# A nanobody against a bacterial dioxygenase, replacement by replacement

Our target was a phytanoyl-CoA dioxygenase family protein from bacteria.

Target sequence: MTAGNEDKLRLLKAEYDRDGFVVVRGFLSDAEVRELRIRALPLADRMTSQDHGAGKYKNVIKSLHHYDGYLDAQLKSGKHVQFLEQLLGGEVAGLSVAWFGRPEGDLQGIGPHIDALGREGDSKGGVTIWFALDPVNIKNGCLQYLSGSHREEYANVMPIPNIDQESTDVIAAELEPGDAVVHSARTVHWSGGNHSDEPRDAVSFFYSCPSDSAERQASGFH

Starting nanobody, numbered sequentially along the chain: QLQLQESGPGLVKPSETLSLTCTVSGGSVSSRESFWGWIRQPPGKGLEWIGHIYYTGYTIYNPSLENRVTISVDTSKNQFSLKLSSVTAADTAVYYCARGDFLFRNFRGNYFDYRGQGTLVTVSS

Computed backbone of the complex, before any changes:
Amino acid sequence: MTAGNEDKLRLLKAEYDRDGFVVVRGFLSDAEVRELRIRALPLADRMTSQDHGAGKYKNVIKSLHHYDGYLDAQLKSGKHVQFLEQLLGGEVAGLSVAWFGRPEGDLQGIGPHIDALGREGDSKGGVTIWFALDPVNIKNGCLQYLSGSHREEYANVMPIPNIDQESTDVIAAELEPGDAVVHSARTVHWSGGNHSDEPRDAVSFFYSCPSDSAERQASGFH
Amino acid sequence: QLQLQESGPGLVKPSETLSLTCTVSGGSVSSRESFWGWIRQPPGKGLEWIGHIYYTGYTIYNPSLENRVTISVDTSKNQFSLKLSSVTAADTAVYYCARGDFLFRNFRGNYFDYRGQGTLVTVSS
Repeated sequence: MTAGNEDKLRLLKAEYDRDGFVVVRGFLSDAEVRELRIRALPLADRMTSQDHGAGKYKNVIKSLHHYDGYLDAQLKSGKHVQFLEQLLGGEVAGLSVAWFGRPEGDLQGIGPHIDALGREGDSKGGVTIWFALDPVNIKNGCLQYLSGSHREEYANVMPIPNIDQESTDVIAAELEPGDAVVHSARTVHWSGGNHSDEPRDAVSFFYSCPSDSAERQASGFH
Repeated sequence: QLQLQESGPGLVKPSETLSLTCTVSGGSVSSRESFWGWIRQPPGKGLEWIGHIYYTGYTIYNPSLENRVTISVDTSKNQFSLKLSSVTAADTAVYYCARGDFLFRNFRGNYFDYRGQGTLVTVSS
């Protein structure tokens, strides 16, 4: 790693530690975005058409790695895995690949929440890397974050009550295809509906990470 | 240079099966970067998506039609087809075969960026 690359990683790590999330521009090439679309969209389309069940967010399909070998390989050993380990200073273990869709006319957003990890919604030690497959903005349901919220304890309920979504601490993660946002499972986030006339797709990878491994990072290991 | 050509009977009797074939030239029905589908336009109405098939073989159908529709691929002839069973006069429409392309972010219509000229199918005694 060159000195310039170490400086970039140091700045990203500082931003992540401060805010509970960080945007990484141009993470995926156009070809890598295309491959994710080719792999994920047919699965997501099939599963949403078969599972019209009572799920609160029908255009979110989790655990795609069970159904596609490329997505499973990316979860285990994709280039973002090494990046996350460098960012967090510890090993990560893959939990899920998910598709996050917002078709045209899907005006239902996802309210403020933290990501559950394991039994009873423990969010400690989790990280998500979320890849835009399309342009993502407030109009079509980008992720919005309460900056710094990862330092507080929140109940694992959806929506978390009394979140001031108009606070000056709210940051909208507007992305271009191939950009990523990385967020701690502890960070309060939400997304609006799609008020544009175009569909908007994203694929995320969810990991357990060093917050449960804070012992490796802070105590006894320095 | 992609060309899609619909073929099949223009007249179908009520209760029978409408059967259309799309012949693809200038491209491959087995391309991982494309998906193939059918749309229709009843007289005086807008376009209605019928369904499509992905390179994986997965088929997705319009819920209003799903009990009556089958889309399949014949890679040896570079064709894909539509069968719509138990037709009524309401199924009279211009039918188009179409391609969607994962290389383009298709933000319009039913994710299709190219379609054939269309063929009129009339359901009549």

Nothing here was measured; every structure and every effect on binding was predicted.

## The three binding loops

The first candidate was Asn106Met, in the nanobody's CDR3 loop, where asparagine only grazed the target's Glu198 and Pro199. Introducing it was predicted to lower binding, so the starting design remained the incumbent, the best so far. No reliable bound arrangement emerged. Perhaps a greasy side chain was poorly suited beside an acidic residue.

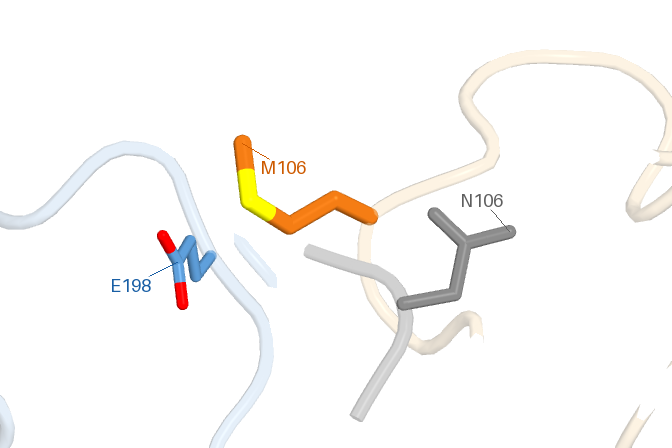
Asn106Met near target Glu198, with the old side chain in gray, the new one in orange and the target in blue. In every panel, a dashed line is a polar contact in that particular model; the text counts only contacts that most of the models share.

Next came Tyr54His, in CDR2. The tyrosine lay against target Pro42 and Asp45, and hydrogen-bonded to the latter. Versus the incumbent, this variant was predicted to be the weaker binder and was dropped. Its position on the target was uncertain, but histidine's smaller, more polar ring may have covered that surface less well.

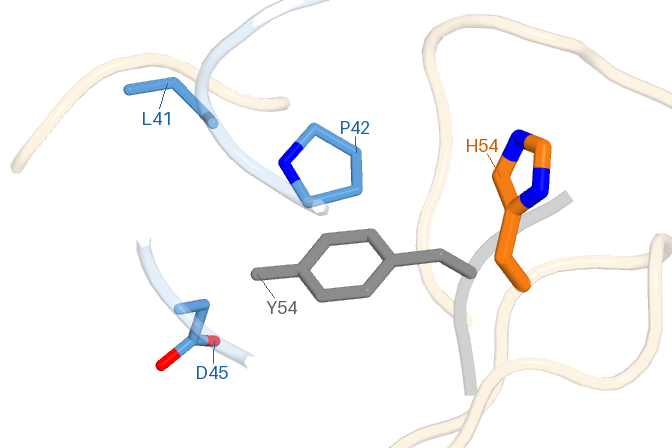
Tyr54His laid onto the earlier design's pose, with target Leu41, Pro42 and Asp45.

In CDR1, Glu33Gln neutralized a residue that just brushed target Arg34 and Ile38. In the predictions, it appeared to compromise binding severely, and the glutamate stayed. The variant could not be placed with confidence. So little contact did not explain so large a loss, although longer-range attraction to the target's arginines might have mattered.

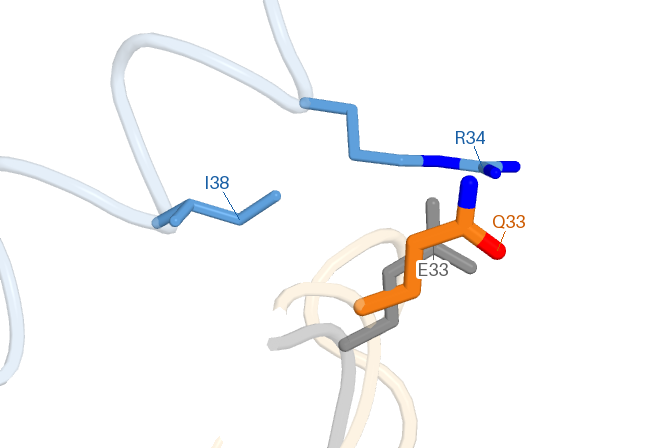
Glu33Gln beside target Arg34 and Ile38.

Back in CDR3, Phe102Leu removed a ring resting on Arg37, Ile38, Leu41 and Pro42, along a helical stretch of the target. The direction of predicted binding was sharply upward, and this became the incumbent. Leucine kept the contacts with Ile38 and Pro42. Meanwhile, binder Leu103 reached target Ile38, and binder Arg105 gained a salt bridge to target Asp134 and contact with Glu198. A smaller hydrophobic side chain plausibly let the whole loop settle better.

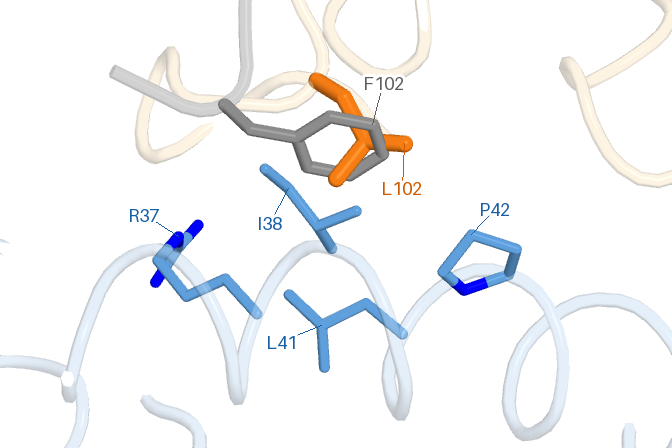
Phe102Leu among target Arg37, Ile38, Leu41 and Pro42.

With Leu102 in place, Phe107Ser took away another CDR3 ring, this one touching target Leu41. The computed outcome for engagement of the target was essentially no change, so the incumbent stood. Serine lay against target Asp197 and Glu198, while binder Arg105 left target Asp134 and Pro135 and formed a salt bridge with Asp201. Those gains and losses may simply have cancelled.

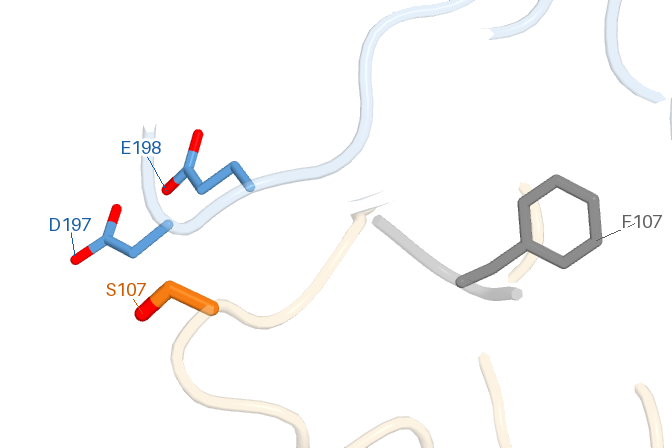
Phe107Ser with target Asp197 and Glu198, the old binder laid onto the new pose.

## Charged residues across the interface

Tyr54His+Tyr58Glu changed two CDR2 tyrosines together. Tyr54 contacted target Pro42 and Asp45, and Tyr58 covered target Pro42, Leu43 and Arg46. For this pair, modelled binding worsened greatly, and neither replacement was kept. Yet both new residues preserved those contacts, and Glu58 even added a salt bridge to Arg46. Elsewhere, binder Thr56 and Phe107 gained contact with target Pro42 and Asp45 respectively, while binder Leu103 lost target Ile38. Stripping water from a charge beside proline and leucine may have been costly, but neither replacement could be blamed alone.

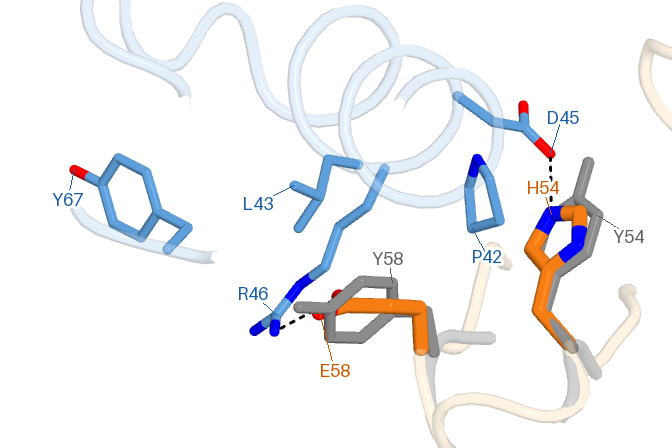
Tyr54His+Tyr58Glu with target Pro42, Leu43, Asp45, Arg46 and Tyr67.

Arg108Met replaced a CDR3 arginine that leaned on target Asp45 and formed a salt bridge with Asp201. Introducing methionine was predicted to lower binding steeply, and the candidate was set aside. There was no dependable structure to inspect. Methionine is long and flexible but uncharged, which suggested that the charge mattered between these two aspartates.

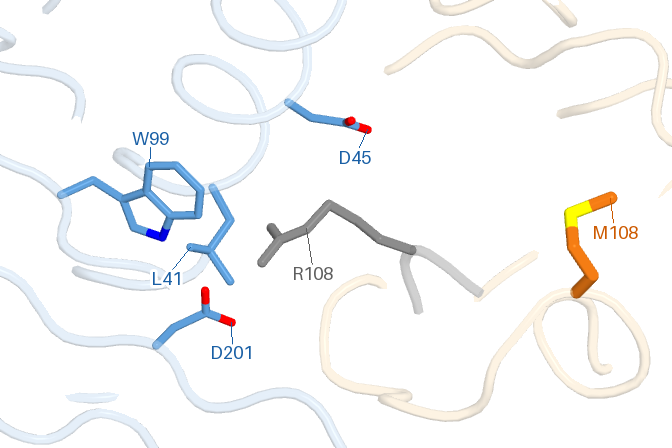
Arg108Met laid onto the earlier design's pose, with target Leu41, Asp45, Trp99 and Asp201.

Nearby came Arg105Ile. This arginine formed salt bridges with target Asp134 and Glu198, touched Pro135 and hydrogen-bonded to the backbone of Pro199. Against the incumbent, the variant was expected to be a much weaker binder, so arginine stayed. No trustworthy complex was found. The likely reason was that isoleucine's short hydrocarbon side chain could supply neither the salt bridges nor the hydrogen bond.

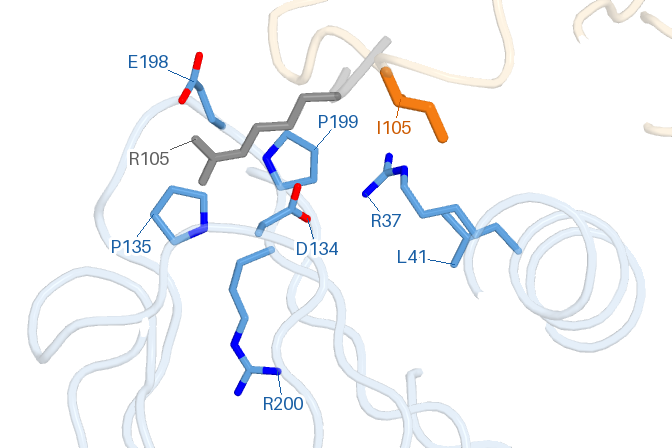
Arg105Ile laid onto the earlier design's pose, with target residues including Asp134, Pro135, Glu198 and Pro199.

Arg108Gly returned to the arginine beside target Asp45 and Asp201, removing its side chain altogether. By the calculations, it appeared to compromise binding badly, and it was discarded. Again the placement was unresolved. Glycine might have loosened the loop, but since methionine had also fared poorly, loss of the charged group was the simpler explanation.

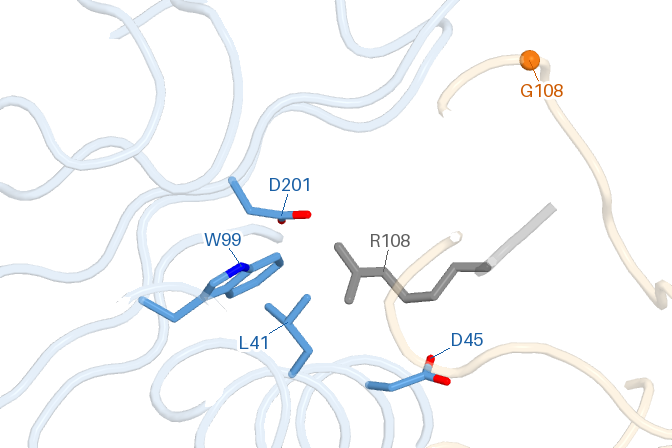
Arg108Gly laid onto the earlier design's pose, with target Leu41, Asp45, Trp99 and Asp201.

Arg32Tyr altered a CDR1 residue in mixed surroundings: it formed a salt bridge with target Glu35 and touched Ile38, but sat close to the like-charged Arg39. Predicted binding moved steeply downward, and the incumbent remained. Tyrosine kept only the Ile38 contact, although the backbones of binder Leu102 and Phe104 gained hydrogen bonds to target Arg37. Apparently the salt bridge was worth more than those bonds and any relief from repulsion.

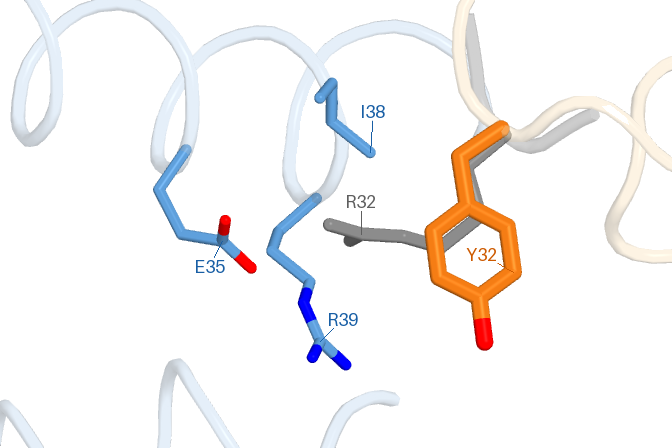
Arg32Tyr beside target Glu35, Ile38 and Arg39.

## CDR2 and CDR3 around the helical face

Tyr55Phe+Leu102Phe paired the removal of a CDR2 hydroxyl with a return to the original CDR3 ring. Tyr55 rested on target Ile38 and hydrogen-bonded to its backbone, while Leu102 touched target Ile38 and Pro42. The modelled outcome for engagement was a large loss, and both were rejected. The variant had no convincing fit to the target. Undoing the earlier gain at position 102 probably contributed, so the hydroxyl's own value remained unknown.

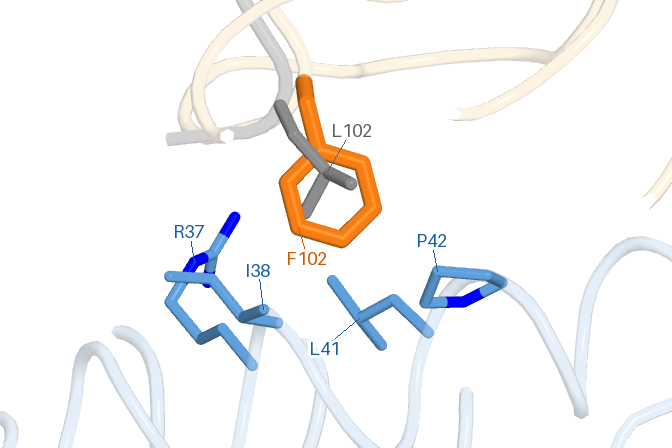
Leu102Phe among target Arg37, Ile38, Leu41 and Pro42.

Another pair was Tyr54Phe+Phe107Val. Tyr54 still lay on target Pro42 and hydrogen-bonded to Asp45, and Phe107 touched target Leu41. Here the predicted consequence was that binding worsened greatly, leaving the incumbent in place. How the variant would sit was unclear. Phenylalanine lacks the hydroxyl for that hydrogen bond, and branched valine may have constrained CDR3; either or both could have been responsible.

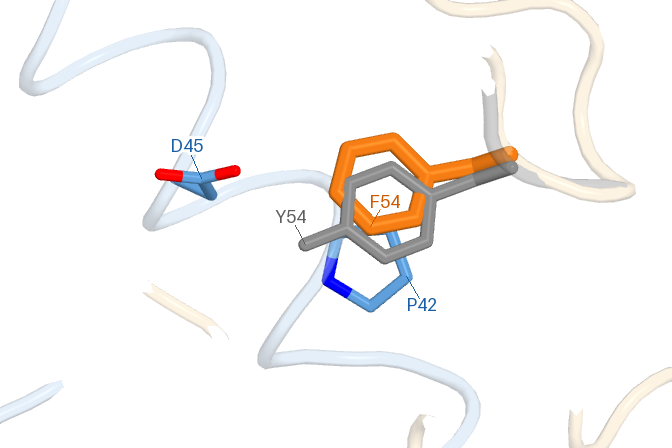
Tyr54Phe beside target Pro42 and Asp45.

Then came Tyr58Ile+Asn106Arg. The tyrosine covered target Pro42, Leu43 and Arg46, and the asparagine by now rested on target Pro199. Introducing the pair was predicted to raise binding, and both joined Leu102 in a new incumbent. Isoleucine covered the same patch as tyrosine, while Arg106 formed a salt bridge with target Glu198. Compact hydrophobic packing and complementary charge were both plausible reasons, but their shares could not be separated.

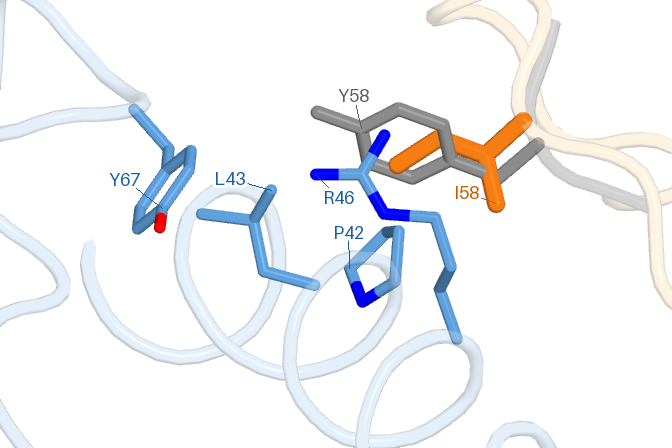
Tyr58Ile with target Pro42, Leu43, Arg46 and Tyr67.

On that background, Phe107Gly removed a ring that now only skimmed target Glu104 and Pro199. Versus the incumbent, this variant was computed to be the stronger binder, and it took over. Glycine made the same marginal contacts, but the backbone of binder Leu103 gained a hydrogen bond to target Arg37. Since serine had been neutral in an earlier background, glycine's backbone freedom may have counted for more than small size alone.

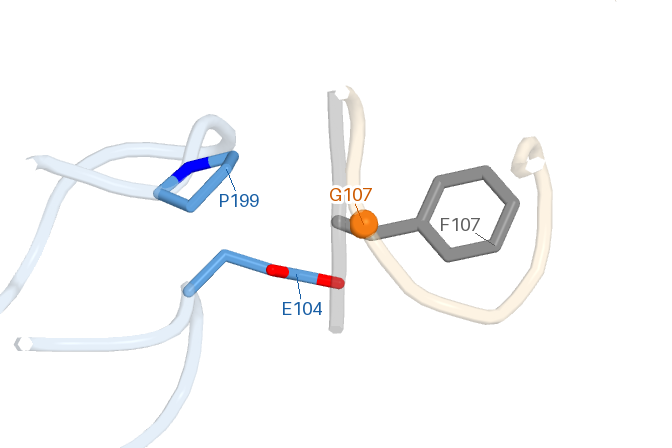
Phe107Gly near target Glu104 and Pro199.

Arg105Glu reversed a CDR3 charge. In this incumbent, the arginine lay on target Leu41 and formed a salt bridge with Asp201, close to the positive Arg37. The direction of predicted binding was strongly downward, so arginine was retained. Glutamate merely brushed target Pro199, and the backbones of binder Leu102 and Leu103 lost their hydrogen bonds to target Arg37. Repulsion from Asp201 may have displaced the loop.

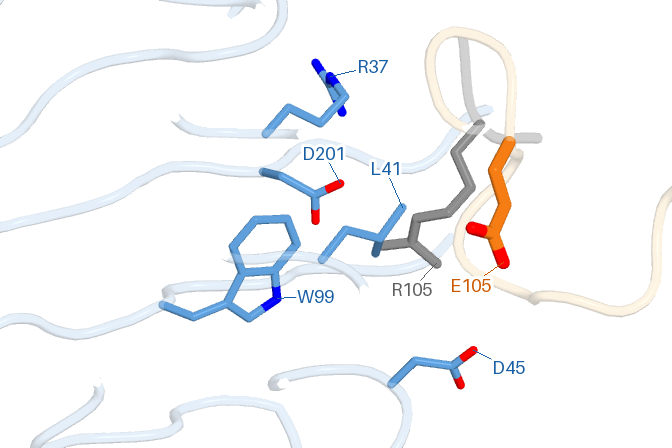
Arg105Glu with target Arg37, Leu41, Asp45, Trp99 and Asp201.

Ile58Met revisited the CDR2 residue covering target Pro42, Leu43 and Arg46. Its predicted outcome was a loss of binding, and isoleucine stayed. Methionine touched the same residues, so the contacts alone gave no explanation. Possibly its more flexible chain cost more to hold still.

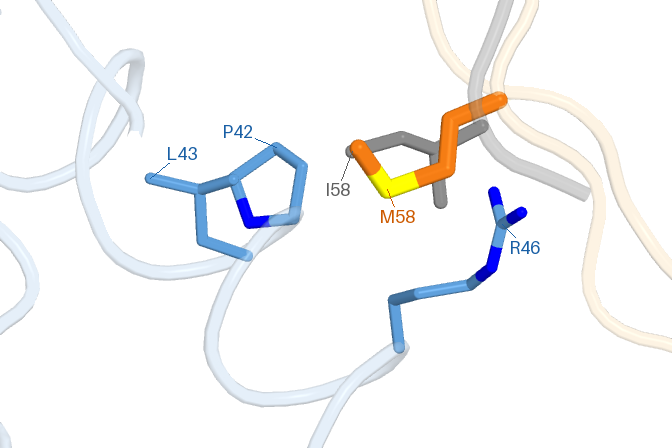
Ile58Met against target Pro42, Leu43 and Arg46.

## The interface as a whole

The best design overall carried Tyr58Ile+Phe102Leu+Asn106Arg+Phe107Gly. It was predicted to bind far better than the starting nanobody, with a confidently modelled interface.

Its sequence: QLQLQESGPGLVKPSETLSLTCTVSGGSVSSRESFWGWIRQPPGKGLEWIGHIYYTGITIYNPSLENRVTISVDTSKNQFSLKLSSVTAADTAVYYCARGDLLFRRGRGNYFDYRGQGTLVTVSS

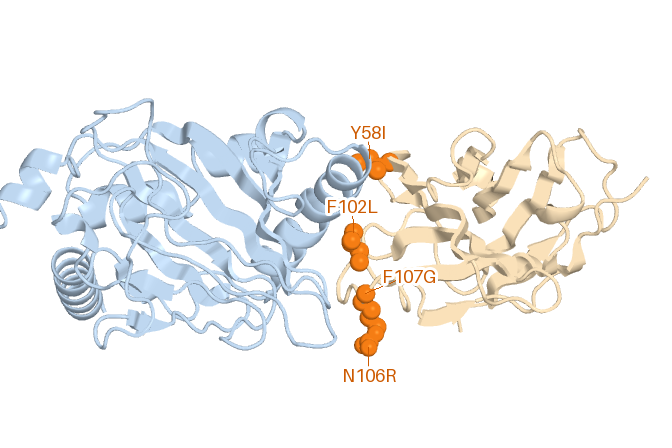
The final complex, with the target in pale blue, the binder in pale orange and the side chains changed from the start as orange spheres.

So what did the predictions favor? Along the target's helical face, they favored compact hydrophobic side chains: leucine over phenylalanine at binder position 102, and isoleucine over methionine at 58. Binder Ile60 and Leu103 extended that packing, though neither was varied. Binder His52 and Tyr54 hydrogen-bonded to target Asp45, and binder Tyr55 to the backbone of target Ile38. Of those three, only Tyr54 was replaced alone, and tyrosine was preferred to histidine.

Around that face, the predictions favored arginine at binder positions 32, 105 and 108. In the final model, Arg32 paired with target Glu35 and Arg105 with target Asp201, while Arg108 made a backbone hydrogen bond to target Glu104. Binder Arg106 was less certain, since it arrived with a partner and its salt bridge was not among the final contacts. Glycine was favored at 107, perhaps because it helped the CDR3 backbone meet target Arg37.

The changes to avoid, on these predictions, were removing the charge at binder positions 32, 105 or 108, reversing it at 105, placing methionine at 106, and neutralizing Glu33, however lightly that residue seemed to touch the target.